The target, a DUF86 domain-containing protein from Bacteroidota: MDKPSDKQRILHILKAIHLIEDFVLNIDEPEFIEDIKLQSAIQYQFLVIGEATKYIDDAILKKYNYPWHIPKSFRNFIIHEYHGVKMERIYYASKDLEKLKTQIQLILKNEFNS

The starting 89-residue minibinder: NLKKKYKNLTPKEADDALKDLIEMLLSGEEDEEEVKEAIDQVIDAVGIKDEYKEKMKEIVEEGMKEYKYFSMAHDLHETIKEAEKALKQ

Backbone model:
């Protein structure tokens, strides 16, 4: 299989969001800060979201009133600031995906009727 | 630059400035209060109706209080777009 389609990219983002939600369910900030495996798993899912969003056709994204530059920046946020990455920021970001999830679900429904 | 003075912004210029400032919050740029002051200055400087500025200030206060920066970014972007439409009517 060659490159993912835009529908596949949308599904990858939705799955990554669900995984993040599951991973941090009933996890408080102190627990997250002490769990390097969880931190790594969450960071990977943010990278999946960022990579997939970067390659979705902007003609689709422009139809939705959302600041798409935010998820497009996740790779840079995670990777370029090694010593500047604060795990508490990742924890709060993990709890703040509902607006993005809503937009992704709308795109799937409206643009890619299944 | 957090100490940049913002004056007489169009809705698009304000939207772009807010995008950059929220990215600073997400990257862990350290002084959240300085970033908030810059965001407030952008809101004060944008040429939109005061009711939208008041709404944006509430969005910022709520978002900063709970570290909900993604939701804050979305709600500010949405509000600026609404305010822009109101200017053209």
């Amino acid at each position: 299989m060659d490159k993912p389609s835009d529908k596949q990219r949308i599904l990858h983002i939705l799955k990554a969001i669900h995984l993040i939600e599951d991973f941090v369910l009933n996890i408080d900030e102190p627990e997250f800060i002490e769990d390097i495996k969880l931190q790594s798993a969450i960071q990977y899912q943010f990278l999946v979201i960022g990579e997939a969003t970067k390659y979705i056709d902007d003609a689709i994204l422009k139809k939705y009133n959302y600041p798409w530059h935010i998820p497009k920046s996740f790779r840079n946020f995670i990777i370029h600031e090694y010593h500047g990455v604060k795990m508490e920021r990742i924890y709060y970001a993990s709890k703040d995906l509902e607006k993005l999830k809503t937009q992704i679900q709308l795109i799937l429904k409206n643009e890619f009727n299944s | 630059n957090l100490k940049k003075k913002y004056k007489n912004l169009t809705p698009k210029e304000a939207d772009d400035a807010l995008k950059d400032l929220i990215e600073m919050l997400l990257s862990g740029e350290e002084d959240e209060e300085e970033v908030k002051e810059a965001i407030d200055q952008v809101i004060d400087a944008v040429g939109i109706k005061d009711e939208y500025k008041e709404k944006m200030k509430e969005i910022v206060e709520e978002g900063m209080k709970e570290y909900k920066y993604f939701s804050m970014a979305h709600d500010l972007h949405e509000t600026i777009k609404e305010a822009e439409k109101a200017l053209k009517q």

The site is mostly helical, with a hydrophobic patch (target Ile70, Phe74, Ala93, Leu97) bordered by charged Arg89, Asp96 and Lys99. Binder Phe70, on helix 4, sits in the patch, with Leu26 from helix 1 alongside. All structures and outcomes here are computed, so "higher" and "lower" reflect predictions, not measurements. Mutations always refer to the binder, and each variant is built from and compared with the incumbent, the best design so far.

E32L, K68H and K81E together lower predicted affinity. On binder helix 2, leucine cannot replace Glu32's salt bridge to target Arg89. That is the likeliest cost, since the other two positions keep much the same contacts.

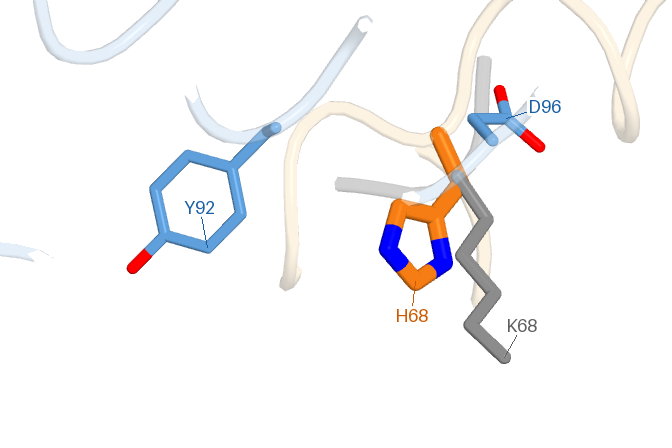
K68H beside target Tyr92 and Asp96, with the old side chain gray, the new one orange and target residues blue. Throughout, dashed lines are the polar contacts of just the one model drawn; a bond that most other predictions lack is treated as absent in the text.

With K19E, S27K and H74F, predicted affinity is much higher, and this becomes the incumbent. Binder Phe74 keeps histidine's contacts with target Tyr66, Pro67 and Lys99 and adds Asn65 and Gln103. On helix 1, Lys27 lies against target Phe77, while Glu19 eases away from target His69, which now hydrogen-bonds to binder Glu23. Broader packing plausibly helps, but no mutation can be credited alone.

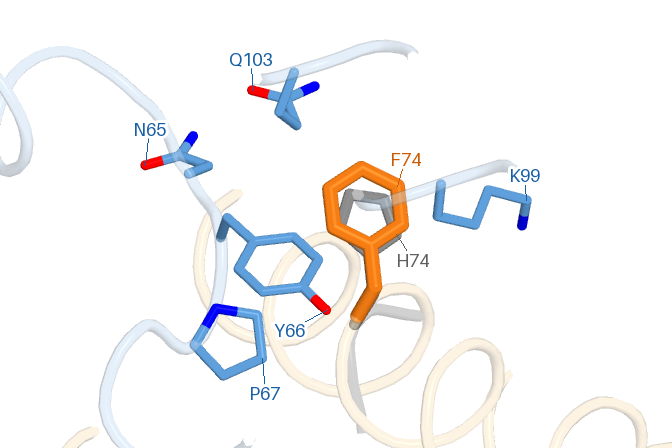
H74F among target Asn65, Tyr66, Pro67, Lys99 and Gln103.

L25F, Y67R and F70I leave predicted affinity about level, so the incumbent stays. Binder Phe25 rests on target Arg89, and binder Arg67 gains a salt bridge to target Glu29 and a hydrogen bond to target Tyr92. These gains may offset the smaller isoleucine covering less of the patch and binder Glu32 losing its salt bridge.

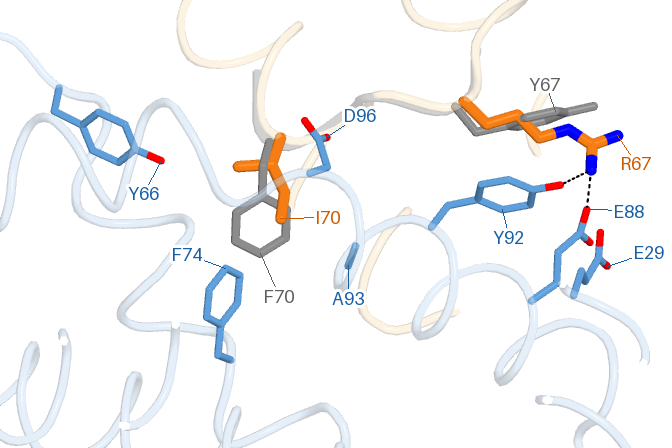
F70I and Y67R with target Glu29, Phe74, Tyr92 and Ala93.

Predicted affinity is much lower for L25D, G28E and Y67V. The binder loop loses Gly28's backbone hydrogen bond to target Lys86, and the salt bridge to target Arg89 goes too. The loop may depend on glycine's flexibility, and aspartate may be a poor substitute for hydrophobic Leu25 in helix 1.

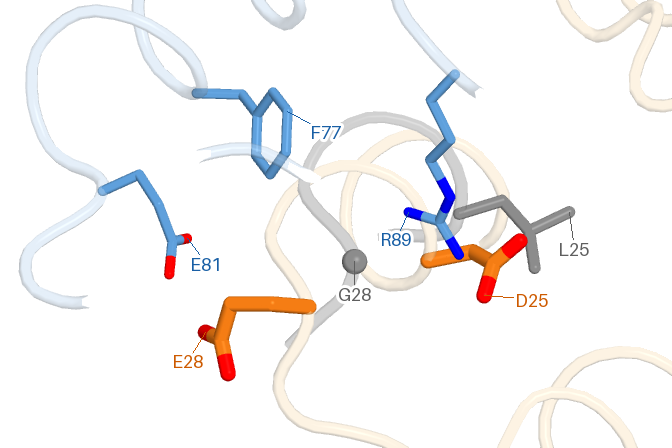
G28E and L25D near target Phe77, Glu81 and Arg89, with the old binder overlaid on the new pose.

L26A, K27S and A73Y give much lower predicted affinity. The shortened helix 1 side chains give up their packing against target Ile70, Phe74 and Phe77. Binder Tyr73 reaches target Pro67, but its bulk may displace binder Phe70, which loses target Pro71 and Leu97.

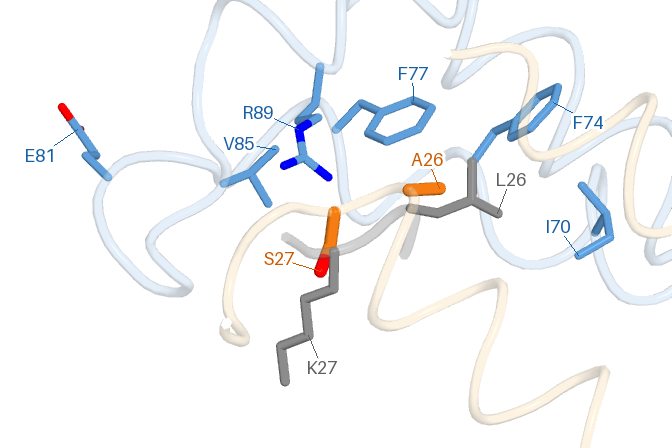
L26A and K27S facing target Ile70, Phe74, Phe77 and Arg89.

Pairing I22V with E32Q lowers predicted affinity. Glutamine has glutamate's shape without its charge, and the salt bridge to target Arg89 disappears. Binder Val22 also loses a glancing contact with target Ile70, so charge may be only part of the explanation.

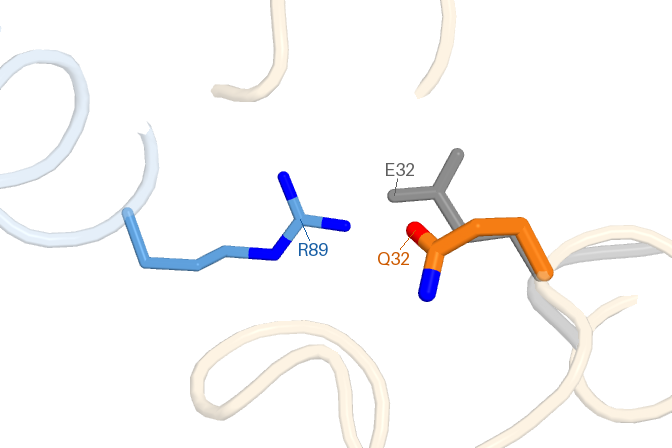
E32Q opposite target Arg89.

For E32L with S71N, predicted affinity is lower. Binder Asn71 preserves serine's hydrogen bonds to target Asp96 and adds some packing, so suspicion again falls on the missing salt bridge to target Arg89.

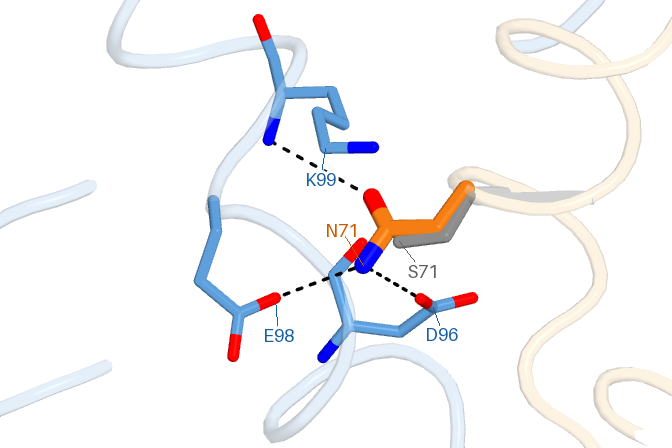
S71N beside target Asp96, Glu98 and Lys99.

L26I and Y69Q make predicted affinity much lower. No reliable bound arrangement emerges, leaving only the old contacts to reason from. Binder Leu26 lay against target Ile70 and Phe74, where a beta-branched isoleucine may fit badly. Binder Tyr69 bonded to target Asp96 through its backbone, which its ring may have helped position.

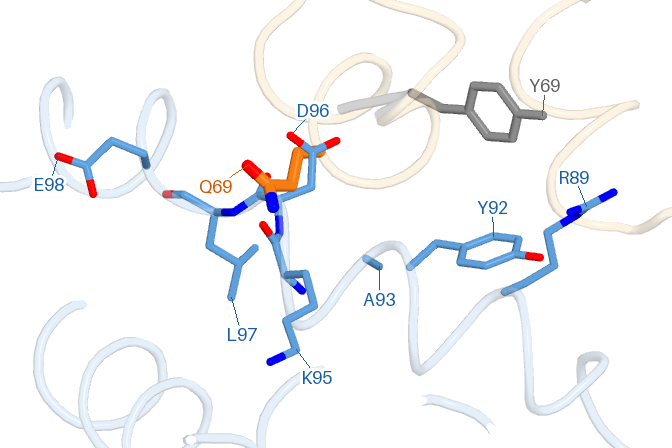
Y69Q near target Arg89, Tyr92 and Asp96, with the variant overlaid on the earlier design's pose.

The variant carrying E19L, E23Y and L26R has much lower predicted affinity. Binder Leu19 gains packing on target His69, but Tyr23 forfeits glutamate's hydrogen bonds to target His69 and Ser73. Binder Arg26 only grazes the patch, as one might expect of a charge facing a hydrophobic surface.

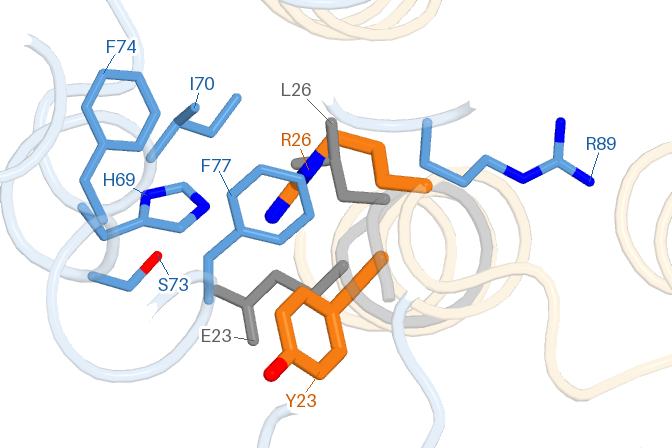
L26R and E23Y with target His69, Ile70, Ser73 and Phe74.

After I22M, S71Y and F74T, predicted affinity is much lower, and the binder cannot be placed with confidence. Tyrosine may be too large for the spot where binder Ser71 bonded to target Asp96, though the other mutations could contribute.

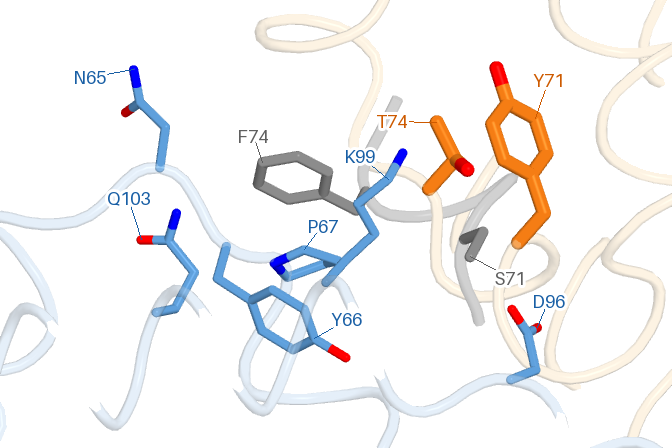
S71Y and F74T near target Tyr66, Asp96 and Lys99, with the variant superimposed on the earlier design's pose.

F70W plus S71F yields much lower predicted affinity, with no dependable model of the complex. Both enlarge binder residues that were already in close contact with the target's hydrophobic patch or Asp96, so crowding is a reasonable guess.

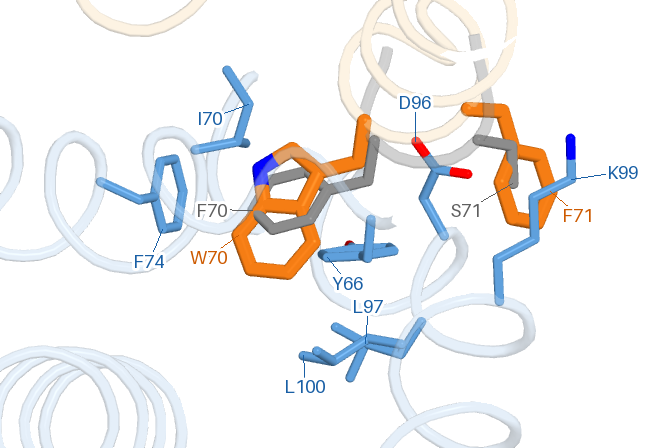
F70W and S71F with target Ile70, Phe74, Asp96 and Leu97.

Combining E19L, S71D and F74R sends predicted affinity much lower and leaves the docking uncertain. Judging from the incumbent, binder Asp71 would face target Asp96 and binder Arg74 would face target Lys99, so like charges may repel at both spots.

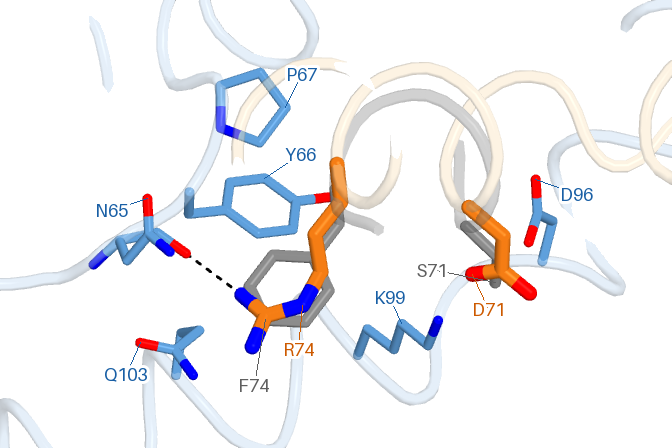
F74R and S71D near target Tyr66, Asp96 and Lys99.

Y69F with F74S gives higher predicted affinity and becomes the incumbent. Binder Phe69 keeps the backbone bond to target Asp96 and now leans on target Arg89. Binder Ser74 touches only target Tyr66 and Lys99, but binder His77 regains a hydrogen bond to target Asn65. A ring at binder position 74 thus appears dispensable, although the two mutations' effects cannot be separated.

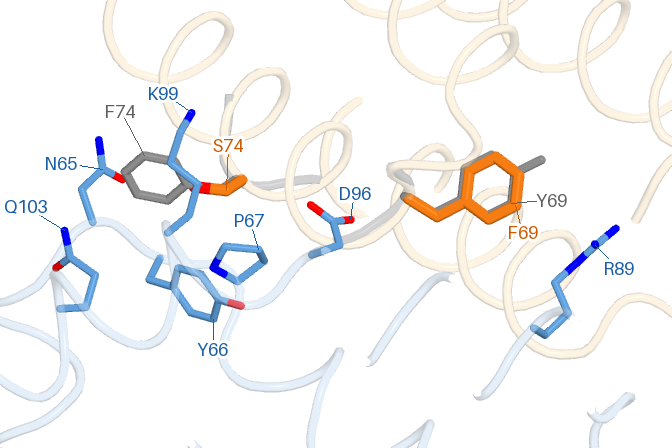
F74S and Y69F with target Asn65, Tyr66, Arg89 and Asp96.

Predicted affinity comes out much lower with F69Y and S74Q. Binder Tyr69 keeps the contacts phenylalanine made, and Gln74 even adds one with target Pro67. The contacts do not explain this drop.

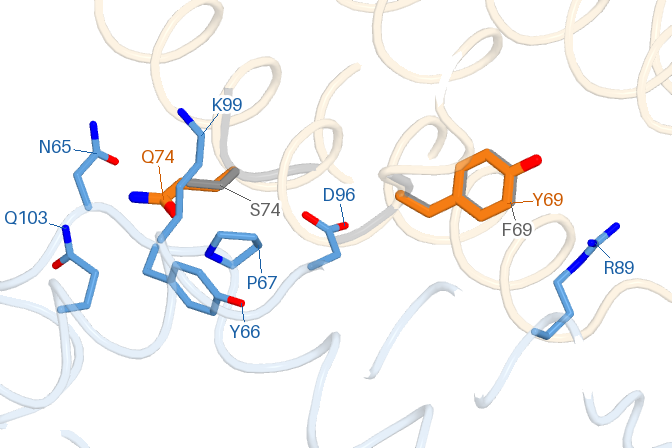
S74Q and F69Y with target Tyr66, Pro67, Arg89 and Asp96.

E19F, K27S and G28S lower predicted affinity. Binder residue 19 shifts from target Pro67 to His69, binder Ser27 still meets target Phe77, and binder Ser28 replaces glycine's backbone bond with a hydrogen bond to the backbone of target Lys86. Little is visibly lost, so the cause is unclear.

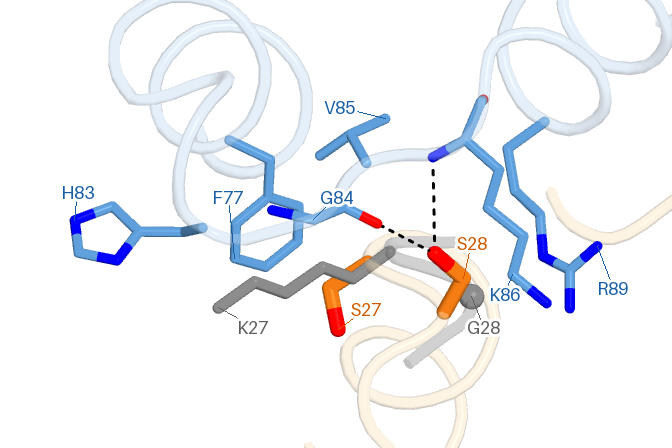
K27S and G28S beside target Phe77, Lys86 and Arg89.

With E19F, E23S and K68H, predicted affinity is much lower. Binder Phe19 spreads over target His69, Ile70 and Ser73, and binder His68 stays against target Asp96. The short binder Ser23, however, loses glutamate's hydrogen bond to target Ser73, which may outweigh the added packing.

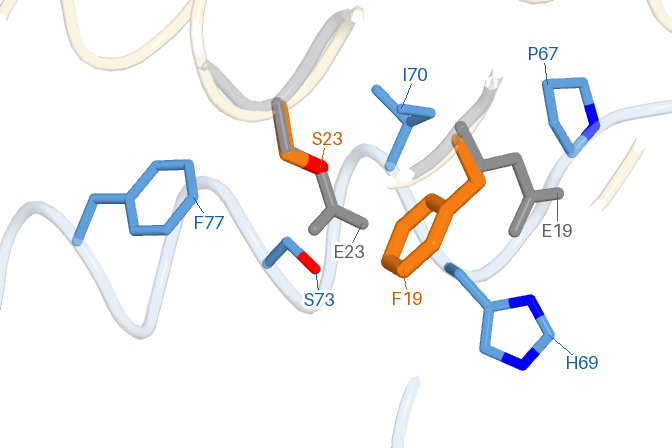
E23S and E19F with target His69, Ile70, Ser73 and Phe77.

Introducing E29R and K81R leaves predicted affinity lower. Binder residue 29 loses its light touch on target His83 and Gly84, and binder Arg81 only brushes target Asn65, where lysine packed. Helix 1 also loses packing on target Ile70 and Phe77, suggesting an indirect cost.

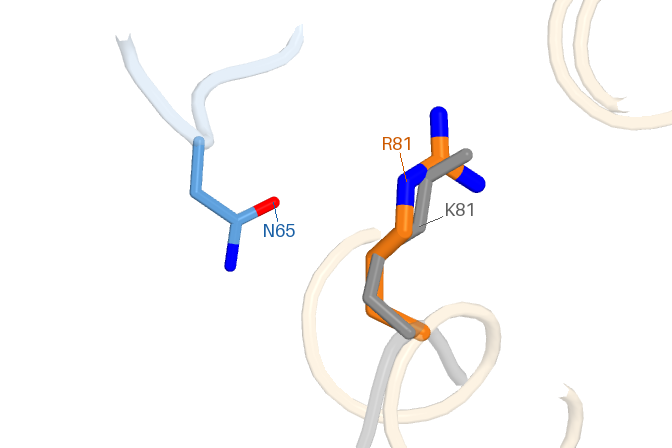
K81R next to target Asn65.

The best design overall carries K19E, S27K, Y69F and H74S (by way of phenylalanine). Its predicted affinity is much higher than the starting design's, and its interface is modelled with confidence.

Its sequence: NLKKKYKNLTPKEADDALEDLIEMLLKGEEDEEEVKEAIDQVIDAVGIKDEYKEKMKEIVEEGMKEYKFFSMASDLHETIKEAEKALKQ

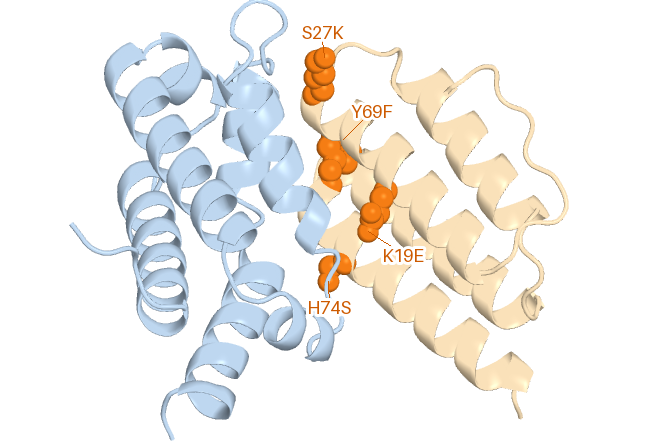
The final complex, with the target pale blue, the binder pale orange and side chains that differ from the start as orange spheres.

The predictions favor a hydrophobic center, with binder Leu26 and Phe70 covering target Ile70 and Phe74. Isoleucine is tolerated at binder position 70 in one combination, whereas every variant replacing Leu26 fares much worse. Around that center they favor matched polar partners: binder Ser71 for target Asp96, binder Glu23 for target Ser73, and binder Glu32 for target Arg89. Elsewhere on the binder, the preferred combination has a long Lys27 against target Phe77, a flexible Gly28, and Phe69 together with a small Ser74.

On the binder, the predictions argue against bulk or negative charge at 71, tryptophan at 70, and removing the acids at 23 or 32. Since every variant changes several residues, these preferences are inferences, and they are firmest where the same pattern recurs.